The target was a peptidase A2 domain-containing protein from peanut (Arachis hypogaea), possibly represented here by a single domain. The site consisted mainly of β-strands and neighbouring loops, and the binder was an antibody Fv with a heavy chain (HC) and a light chain (LC).

Target sequence: MSHLCPLYITTTLSGIKVNNILIDGGAAISLLPERMLIKVGKHPNDLIPRNIAVTDFNGTSTPARGLVTLTVKVGSSERNTVFVVVPSRASYNALLGRDWIHGVGAAFYCASECSSMDKRW

Starting design: VH: QVQLVQSGAEVKKPGASVKVSCKASGYTFTDYSINWVRQAPGQGLEWMGWINPYSGDTDYAQKVQGRVTMTADTSTSTAYMDLRSLRSDDTAVYYCARSVLLGLLDTMAVWGQGTTVTVSS VL: DIVMTQTPLSLSVTPGQPASISCKSSQSLELGFGVTLLYWYLQKPGQPPQLLIYEASNRLSGVPDRFSGSGSGTDFTLKISRVEAEDVGIYYCMQDVEGPRTFGQGTKVEIK

Modelled complex:
Amino acid sequence: MSHLCPLYITTTLSGIKVNNILIDGGAAISLLPERMLIKVGKHPNDLIPRNIAVTDFNGTSTPARGLVTLTVKVGSSERNTVFVVVPSRASYNALLGRDWIHGVGAAFYCASECSSMDKRW
Amino acid sequence: QVQLVQSGAEVKKPGASVKVSCKASGYTFTDYSINWVRQAPGQGLEWMGWINPYSGDTDYAQKVQGRVTMTADTSTSTAYMDLRSLRSDDTAVYYCARSVLLGLLDTMAVWGQGTTVTVSS
Amino acid sequence: DIVMTQTPLSLSVTPGQPASISCKSSQSLELGFGVTLLYWYLQKPGQPPQLLIYEASNRLSGVPDRFSGSGSGTDFTLKISRVEAEDVGIYYCMQDVEGPRTFGQGTKVEIK
């Protein structure tokens, strides 16, 4: 039986090294748990309010606290990415969805693939 | 009032180094990044790099990578750009520029007066 | 690197007439949620650049309303509805989607 192998990286968000960043091609958008906001050098007053909610895998809807743009630096790639800030207790410190993945190109995403395969990739 | 005041003009020979200063006033120096942009005579604008004075994190344009060092002295609220191994095509006006939060991203909105660096034999 | 291409490179305009400057990027500057990281700067003779338009269409406070930015994706336009003598200088578009930040070649606007 194949084991699921989520892709986690450590990289730089706006000059701050952050571990446990989940790369998830199944997510359309990138997420930042609210607890991480201060740790990446942002203040709650830096958020741009939006009346949106984010639905997780279990169908649970969580209202966004707002939007923030962070600089994501992975290898030679440096891109600004909009994160939806949510009051989530998720184990990841950030989630990079298809908005980021498509910006850096499919070759980078494929090269970061875990050696223990979930065929649903 | 937010101001960036740069050091005076420099004349250098090829192979020398130049260190341009950018003294900030009217704001909390560590809250905003400092960018460096240059302009050769009769040419357009070329971004060189930036520094986050809080973290010391930097990023440099490929064209000057390996020859440039950007630093910040928080005790004097002064940013520095040190360009080494000067060539005649480094002759330019060098600007520092501070970001201002506009919308979702810090944007270069406040500029120093410029520092002319002439490299000639 | 994202290449920014401006057209025209030079404009000569009768005072009071409109001007239009095109900027095209080699990649989309859209980040989603209506966020577009395209910026317009004016460099007046003998002065440092000054920001006019941020995020494609927003005028910086103090910029006259005769300046307007528009566009999306890879195609952007700066319009000046009635050119005045103080509008003379070189206009640059800039992208901030990915490093290195890159500028267009500039468009020189002159009064004829």
């Amino acid at each position: 039986m194949s084991h699921l192998c989520p892709l986690y990286i450590t990289t730089t968000l706006s000059g701050i090294k952050v571990n446990n960043i989940l790369i998830d091609g199944g997510a359309a958008i990138s997420l930042l748990p609210e607890r991480m906001l201060i740790k990446v050098g942002k203040h709650p007053n830096d958020l741009i309010p939006r009346n949106i909610a984010v639905t997780d895998f279990n169908g649970t809807s969580t209202p966004a606290r707002g939007l923030v743009t962070l600089t994501v630096k992975v290898g030679s790639s440096e891109r600004n990415t909009v994160f939806v800030v949510v009051p989530s207790r998720a184990s990841y410190n950030a989630l990079l969805g298809r908005d980021w993945i498509h910006g850096v190109g499919a070759a980078f995403y494929c090269a970061s693939e875990c050696s223990s395969m979930d065929k649903r990739w | 009032q937010v101001q960036l005041v740069q050091s005076g003009a420099e004349v250098k020979k090829p192979g020398a180094s130049v260190k341009v200063s950018c003294k900030a006033s009217g704001y909390t120096f560590t809250d905003y990044s400092i960018n460096w942009v240059r302009q050769a005579p009769g040419q357009g604008l070329e971004w060189m790099g930036w520094i986050n004075p809080y973290s010391g994190d930097t990023d440099y344009a490929q064209k000057v990578q390996g020859r440039v060092t950007m630093t910040a002295d928080t005790s004097t609220s002064t940013a520095y750009m040190d360009l080494r191994s000067l060539r005649s095509d480094d002759t330019a006006v060098y600007y520092c520029a501070r970001s201002v939060l506009l919308g979702l991203l810090d944007t270069m909105a406040v500029w120093g007066q410029g520092t002319t660096v002439t490299v000639s034999s | 690197d994202i290449v920014m291409t401006q057209t025209p490179l030079s404009l000569s305009v009768t005072p009071g007439q409109p001007a239009s400057i095109s900027c095209k990027s080699s990649q989309s500057l859209e980040l989603g949620f209506g966020v577009t990281l395209l910026y317009w700067y004016l460099q007046k003779p003998g002065q440092p650049p000054q920001l006019l338009i941020y995020e494609a269409s927003n005028r910086l406070s103090g910029v006259p309303d005769r300046f307007s930015g528009s566009g999306s994706g890879t195609d952007f336009t700066l319009k000046i509805s009635r050119v005045e003598a103080e509008d003379v200088g070189i206009y640059y578009c800039m992208q901030d989607v990915e490093g290195p930040r890159t500028f267009g070649q500039g468009t020189k606007v002159e009064i004829k």

The site included an aliphatic patch (Ile29, Ile52, Leu67, Val82 and Val84), the polar residues Thr69 and Asn80, and the charged residues Lys73, Glu78 and Arg79. Binder residues are marked HC or LC, unmarked residues belong to the target, and numbering runs sequentially along each chain. All structures were modelled, and every statement about binding is a prediction drawn from those models rather than a measurement. Each step was compared with the best design so far, termed the reference.

The first step made the swap LC L31G in CDR-L1, removing a leucine that lay against Asn80 and Val82. The binder with this swap was predicted to fall far short of the starting design. It could not be placed reliably on the target, probably because glycine both removed a nonpolar contact and loosened the loop.

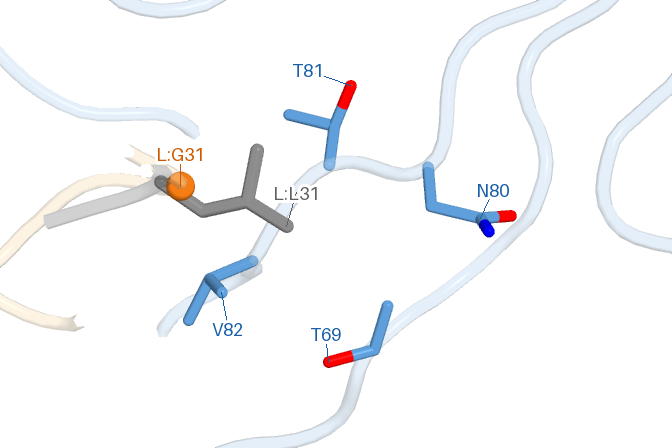
LC L31G is shown with the old side chain in gray, the new residue in orange, and target residues Thr69, Asn80, Thr81 and Val82 in blue. Only one of the repeated predictions is pictured each time, with dashes for its possible hydrogen bonds; the description keeps to bonds found in a majority of the models.

HC L104A shortened a CDR-H3 leucine that touched Ile48 and Leu67 and whose backbone was hydrogen-bonded to Thr69. Modelling suggested that the binder gained affinity, and this variant became the reference. The alanine kept only the hydrogen bond, while HC Asp57 lost contact with Gly15 and HC Leu101 with Asp46. These losses did not explain the gain, although they implied that the leucine's packing was dispensable.

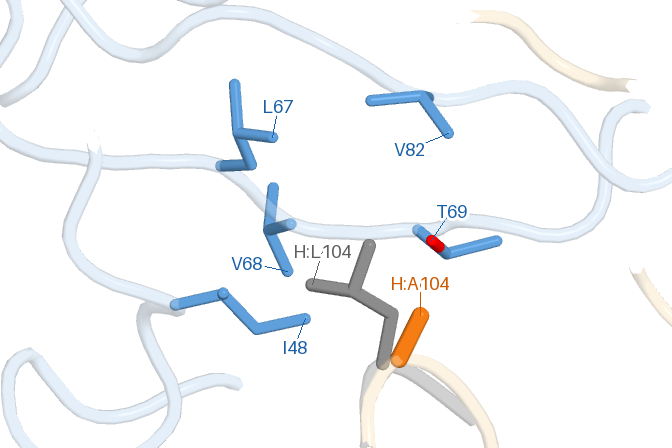
HC L104A is shown beside Ile48, Leu67, Val68 and Thr69.

The next step combined LC F33I and LC V35Y in CDR-L1. LC Phe33 had spanned the aliphatic patch and made a backbone hydrogen bond to Arg50, while LC Val35 had rested on Val82. Next to the reference, the variant was predicted to bind far worse, and no dependable binding geometry emerged. Isoleucine may have covered too little of the patch, or tyrosine may have crowded its edge.

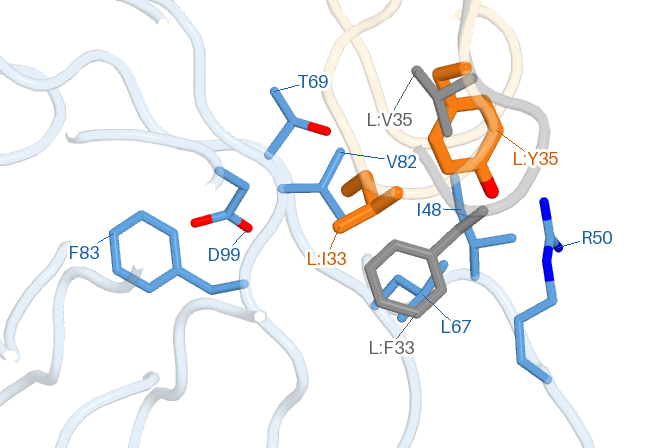
LC F33I and LC V35Y are overlaid on the earlier design's pose, near Arg50, Leu67 and Val82.

LC G32S was then paired with LC F33E, replacing a glycine that grazed Val82 and the ring that covered the patch. The binder with these swaps was expected to underperform the reference by a wide margin. Its contacts could not be assigned with confidence. Burying a carboxylate among aliphatic side chains is costly and offered a likely reason, though the serine could also have contributed.

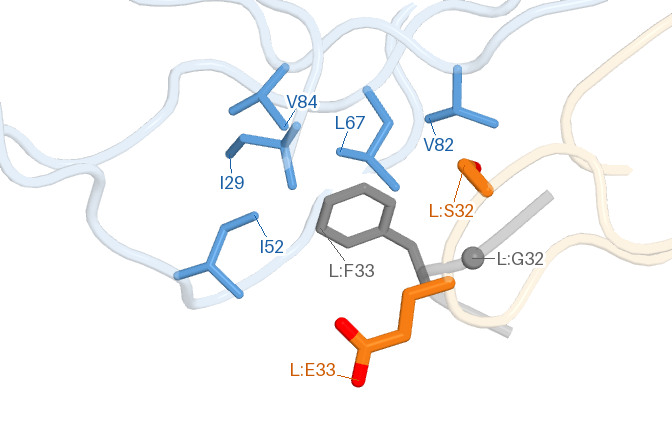
LC G32S and LC F33E are superimposed on the earlier design's pose, with Ile29, Ile52, Leu67, Val82 and Val84.

HC L101Q put a polar amide in place of a CDR-H3 leucine that only brushed Asp46. In the model, the binder retained about the same affinity, and the reference was unchanged. The glutamine made equally slight contact with Asp46, suggesting a peripheral position where hydrophobicity counted for little.

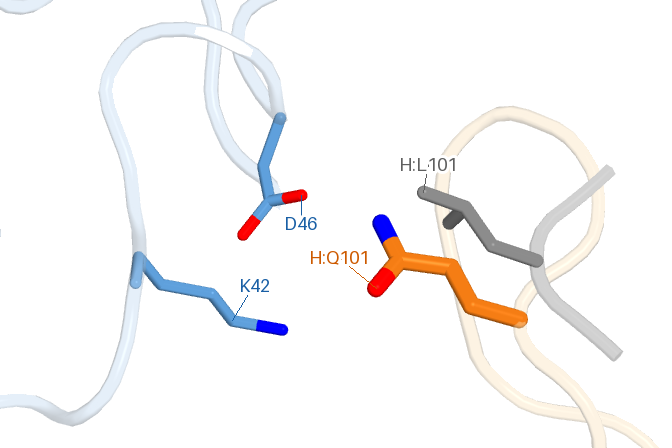
HC L101Q is shown with Lys42 and Asp46.

The following step joined HC T58H, at a CDR-H2 threonine in marginal contact with Lys73, to HC A104F, at the alanine bonded through its backbone to Thr69. The variant was predicted to bind about as well as the reference and was not carried forward. The backbone of HC His58 formed a hydrogen bond to Lys73, and HC Phe104 reached Ile48 and Leu67 while keeping the Thr69 bond. Covering that nonpolar surface appeared to bring little, unless the two swaps offset each other.

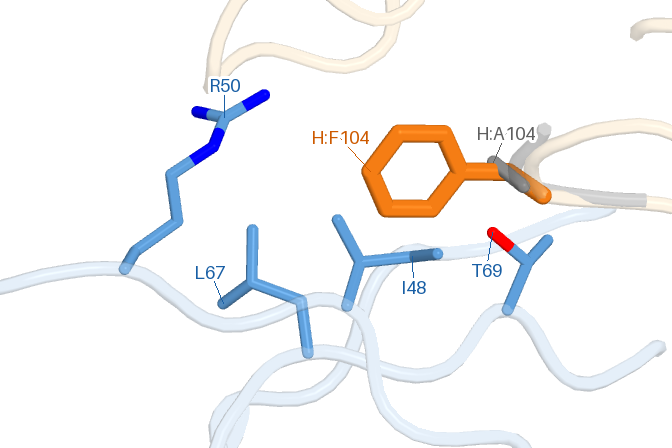
HC A104F is shown with Ile48, Arg50, Leu67 and Thr69.

HC T58Y and HC G103F introduced aromatic rings where the old residues had scarcely reached Lys73 and Ile48, respectively. The binder carrying both was computed to be much weaker than the reference, with no well-defined placement. CDR-H3 may have needed the small size or backbone freedom of glycine, but an effect of the tyrosine could not be excluded.

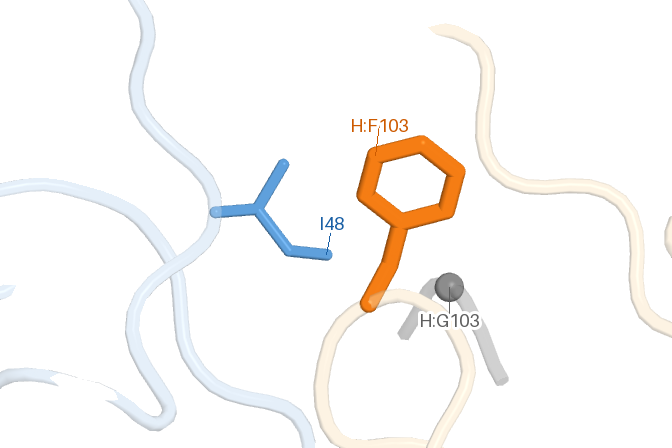
HC G103F is shown next to Ile48.

LC L37I exchanged a CDR-L1 leucine, in light contact with Asn80, for its isomer. Modelling indicated a large loss of affinity and gave no trustworthy complex. So slight a contact did not account for the result. Branching at the β-carbon may instead have disturbed the way this residue supported the surrounding loops.

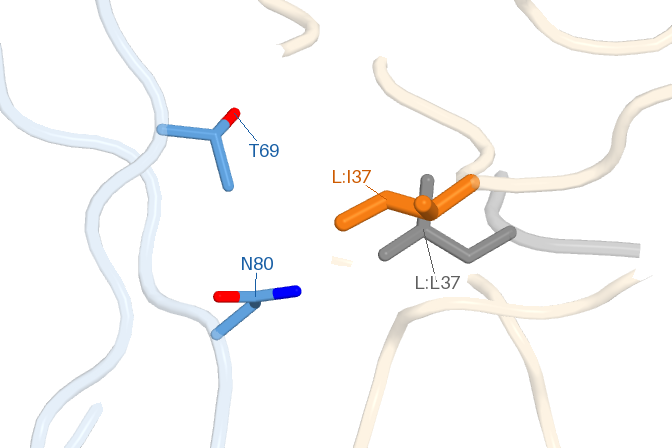
LC L37I is shown with Thr69 and Asn80.

HC G103A was next combined with LC R101N. The glycine had lain at the fringe of Ile48, and the arginine, in CDR-L3, had formed a salt bridge with Glu78. Relative to the reference, predicted binding was far poorer, and the binder's position was uncertain. Asparagine could not replace the arginine's charge, which was a plausible cause, but this step also removed the same glycine as the earlier HC G103F variant.

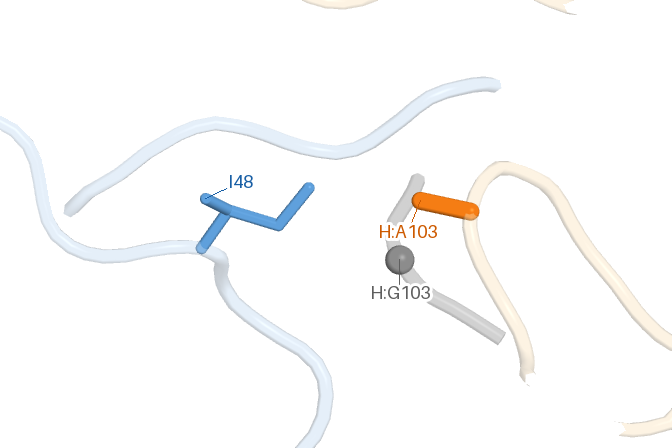
HC G103A is laid onto the earlier design's pose beside Ile48.

LC L31H placed an imidazole where leucine had met Asn80 and Val82. The binder with histidine was predicted to trail the reference badly, and its interface could not be resolved. Since neither glycine nor this larger, more polar residue substituted for leucine, the position seemed to require an aliphatic side chain of suitable shape.

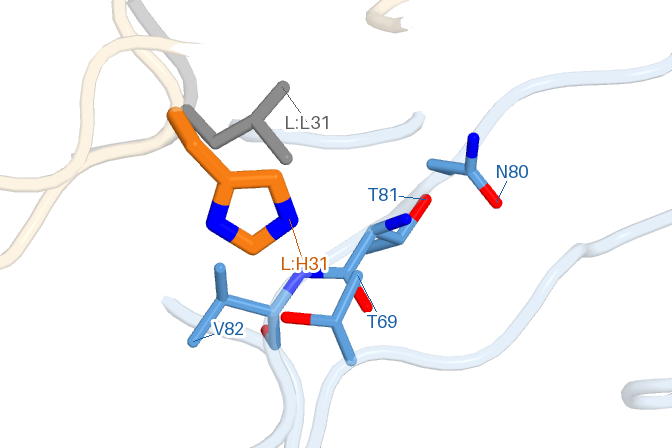
LC L31H is overlaid on the earlier design's pose, with Thr69, Asn80, Thr81 and Val82.

LC F33L, made alone, replaced the ring on the aliphatic patch with a smaller hydrophobic group. Modelling suggested that the binder lost much of its affinity, leaving no credible pose. Hydrophobicity alone thus appeared insufficient, and the broad, flat ring was probably needed to reach across the patch.

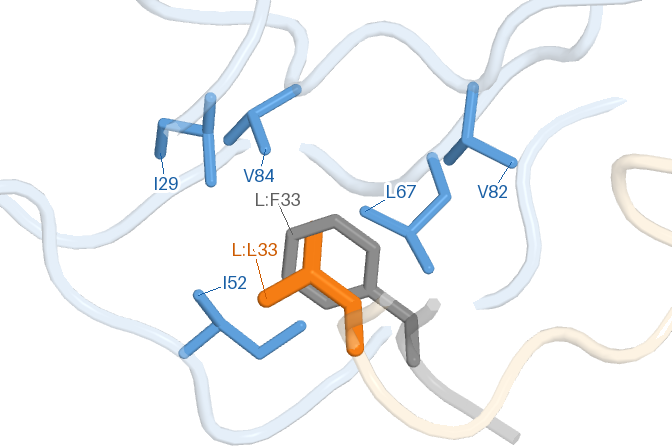
LC F33L is shown with Ile29, Ile52, Leu67, Val82 and Val84.

HC T58D and LC L37Y altered residues that had made only glancing contact with Lys73 and Asn80, respectively. Compared with the reference, this variant was expected to bind much less well. No reliable structure showed whether the aspartate paired with Lys73. The earlier sensitivity of LC Leu37 pointed towards the bulky tyrosine, although this step did not isolate it.

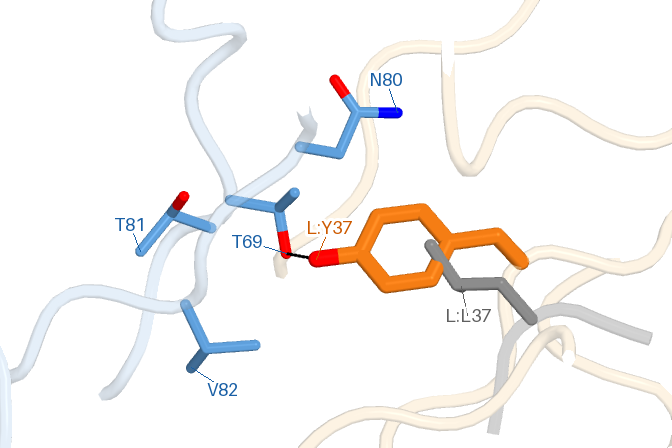
LC L37Y is shown near Thr69, Asn80, Thr81 and Val82.

Another step coupled LC F33L, on the aliphatic patch, with LC V97L, at a CDR-L3 valine whose main chain was hydrogen-bonded to that of Asn80. The binder with this pair was predicted to rank far below the reference and had no settled orientation. LC F33L alone had been enough for such a loss, so little could be inferred about LC V97L except that it offered no rescue.

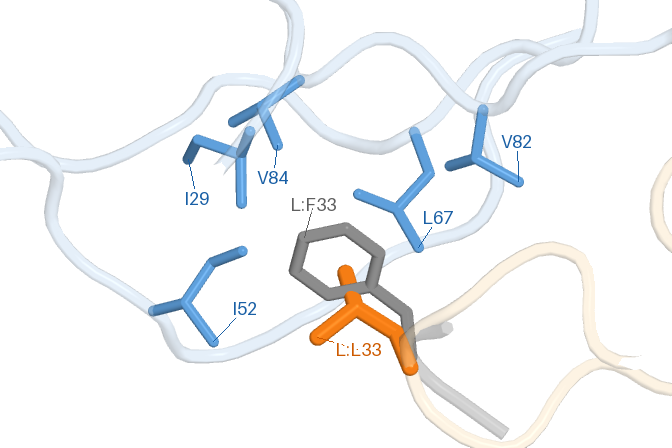
LC F33L is superimposed on the earlier design's pose among Ile29, Ile52, Leu67, Val82 and Val84.

HC A104V and HC L105A redistributed bulk within CDR-H3, where the alanine had bonded to Thr69 through its backbone and the leucine had lain against Thr69 and Asn80. Upon these swaps, modelled affinity rose, and the variant became the reference. HC Val104 contacted Ile48 and Leu67 and added a hydrogen bond between its main chain and that of Thr69, while HC Ala105 touched only Thr69. In CDR-H2, HC Asn52 and HC Ser55 bonded to the backbones of Ser14 and Gly15, respectively, and HC Asp57 regained Gly15. A strand-favouring valine beside a smaller neighbour may have let the heavy chain sit closer, but neither swap could be credited alone.

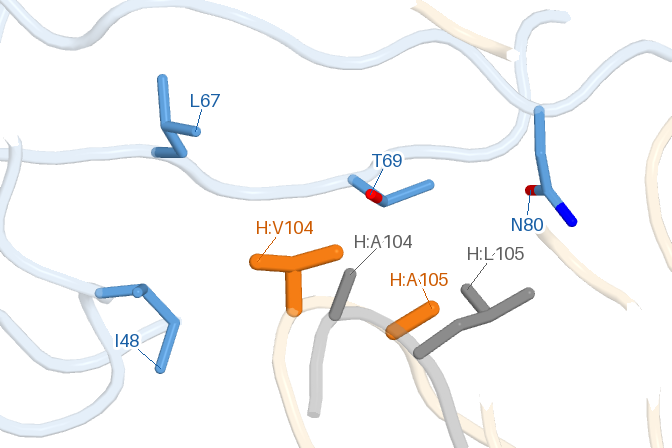
HC A104V and HC L105A are shown with Ile48, Leu67, Thr69 and Asn80.

HC D59W was then made together with LC G32A. The CDR-H2 aspartate had pressed against the similarly charged Glu78, whereas the glycine had no persistent target contact. Next to the reference, the variant was predicted to bind far better, and both swaps were carried forward. HC Trp59 lay against Lys73 and Glu78 and hydrogen-bonded to the Ser76 backbone, while LC Ala32 only skimmed Val82 and Asp99. Elsewhere, HC Trp50 and HC Asn52 closed onto Gly15, and LC Gly99 added a backbone hydrogen bond to Glu78. LC Leu31 lost a contact with Thr81, and LC Phe33 lost those with Arg50 and Val82. Relief of charge repulsion and broader packing by the indole seemed the likeliest explanation, although the alanine's share remained unknown.

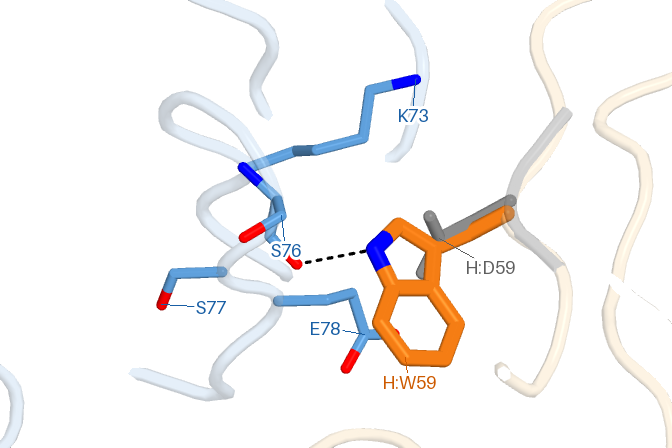
HC D59W is shown with Lys73, Ser76, Ser77 and Glu78.

HC W59F and LC V97I replaced the tryptophan that engaged Lys73, Ser76 and Glu78 and the valine paired with the Asn80 backbone. The binder with these swaps roughly matched the reference in predicted affinity, so the reference stood. HC Phe59 lacked the Ser76 hydrogen bond but lay across Lys73, Ser76, Ser77 and Glu78, and LC Ile97 kept the main-chain pairing. An uncharged aromatic face therefore seemed to matter more than the indole's hydrogen bond.

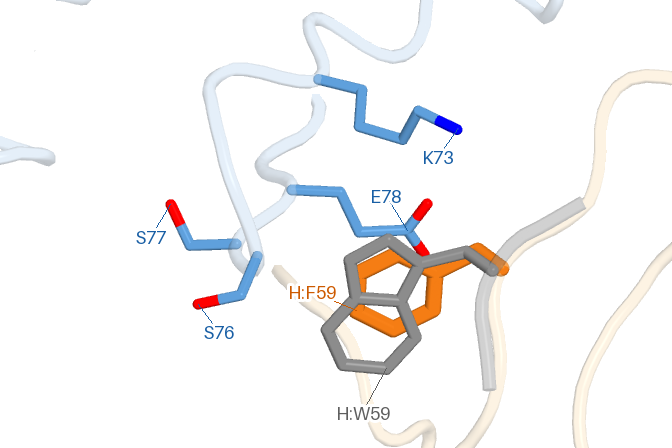
HC W59F is shown beside Lys73, Ser76, Ser77 and Glu78.

HC L101K and LC V35L changed residues that, in this reference, rested on Asp46 and Val82, respectively. Modelling suggested that affinity was essentially retained, and neither swap was adopted. Both new residues kept those partners, while HC Val104 gained contact with Val68 and LC Phe33 recovered Val82. The lysine formed no salt bridge with Asp46, which may explain why its charge brought no evident benefit.

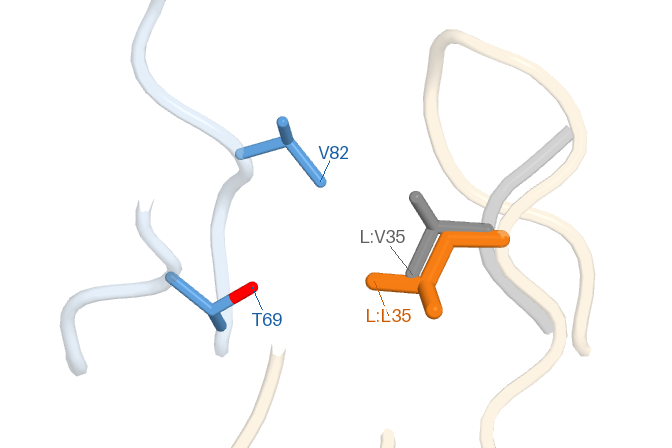
LC V35L is shown with Thr69 and Val82.

The best design overall differed from the start by HC D59W, HC L104V, HC L105A and LC G32A. It was predicted to bind far better than the starting design, and its interface was modelled with confidence.

Final design: VH: QVQLVQSGAEVKKPGASVKVSCKASGYTFTDYSINWVRQAPGQGLEWMGWINPYSGDTWYAQKVQGRVTMTADTSTSTAYMDLRSLRSDDTAVYYCARSVLLGVADTMAVWGQGTTVTVSS VL: DIVMTQTPLSLSVTPGQPASISCKSSQSLELAFGVTLLYWYLQKPGQPPQLLIYEASNRLSGVPDRFSGSGSGTDFTLKISRVEAEDVGIYYCMQDVEGPRTFGQGTKVEIK

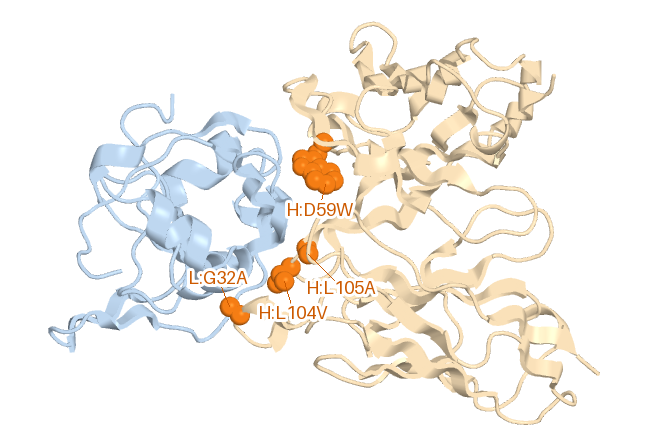
The whole final complex is shown with the target in pale blue, the binder in pale orange, and the side chains that differ from the start as orange spheres.

Taken together, the predictions favoured a light chain that presented the aromatic LC Phe33 to the aliphatic patch, with LC Leu31 against Asn80 and Val82 and LC Leu37 beside Asn80. In the best design, CDR-L3 paired its backbone with Glu78 and Asn80, supported by salt bridges from LC Glu98 to Arg79 and from LC Arg101 to Glu78. On the heavy chain, the models preferred an uncharged aromatic residue at HC position 59, against Lys73 and Glu78, and a compact valine and alanine at HC positions 104 and 105, with backbone hydrogen bonding to Thr69. HC position 101 accepted polar side chains, and LC positions 35 and 97 accepted certain conservative aliphatic swaps. The predictions argued against an acidic residue facing Glu78, a smaller or charged substitute for LC Phe33, and replacement of LC Leu31 or LC Leu37. They also favoured keeping HC Gly103 and LC Arg101, though less certainly, because neither was changed alone.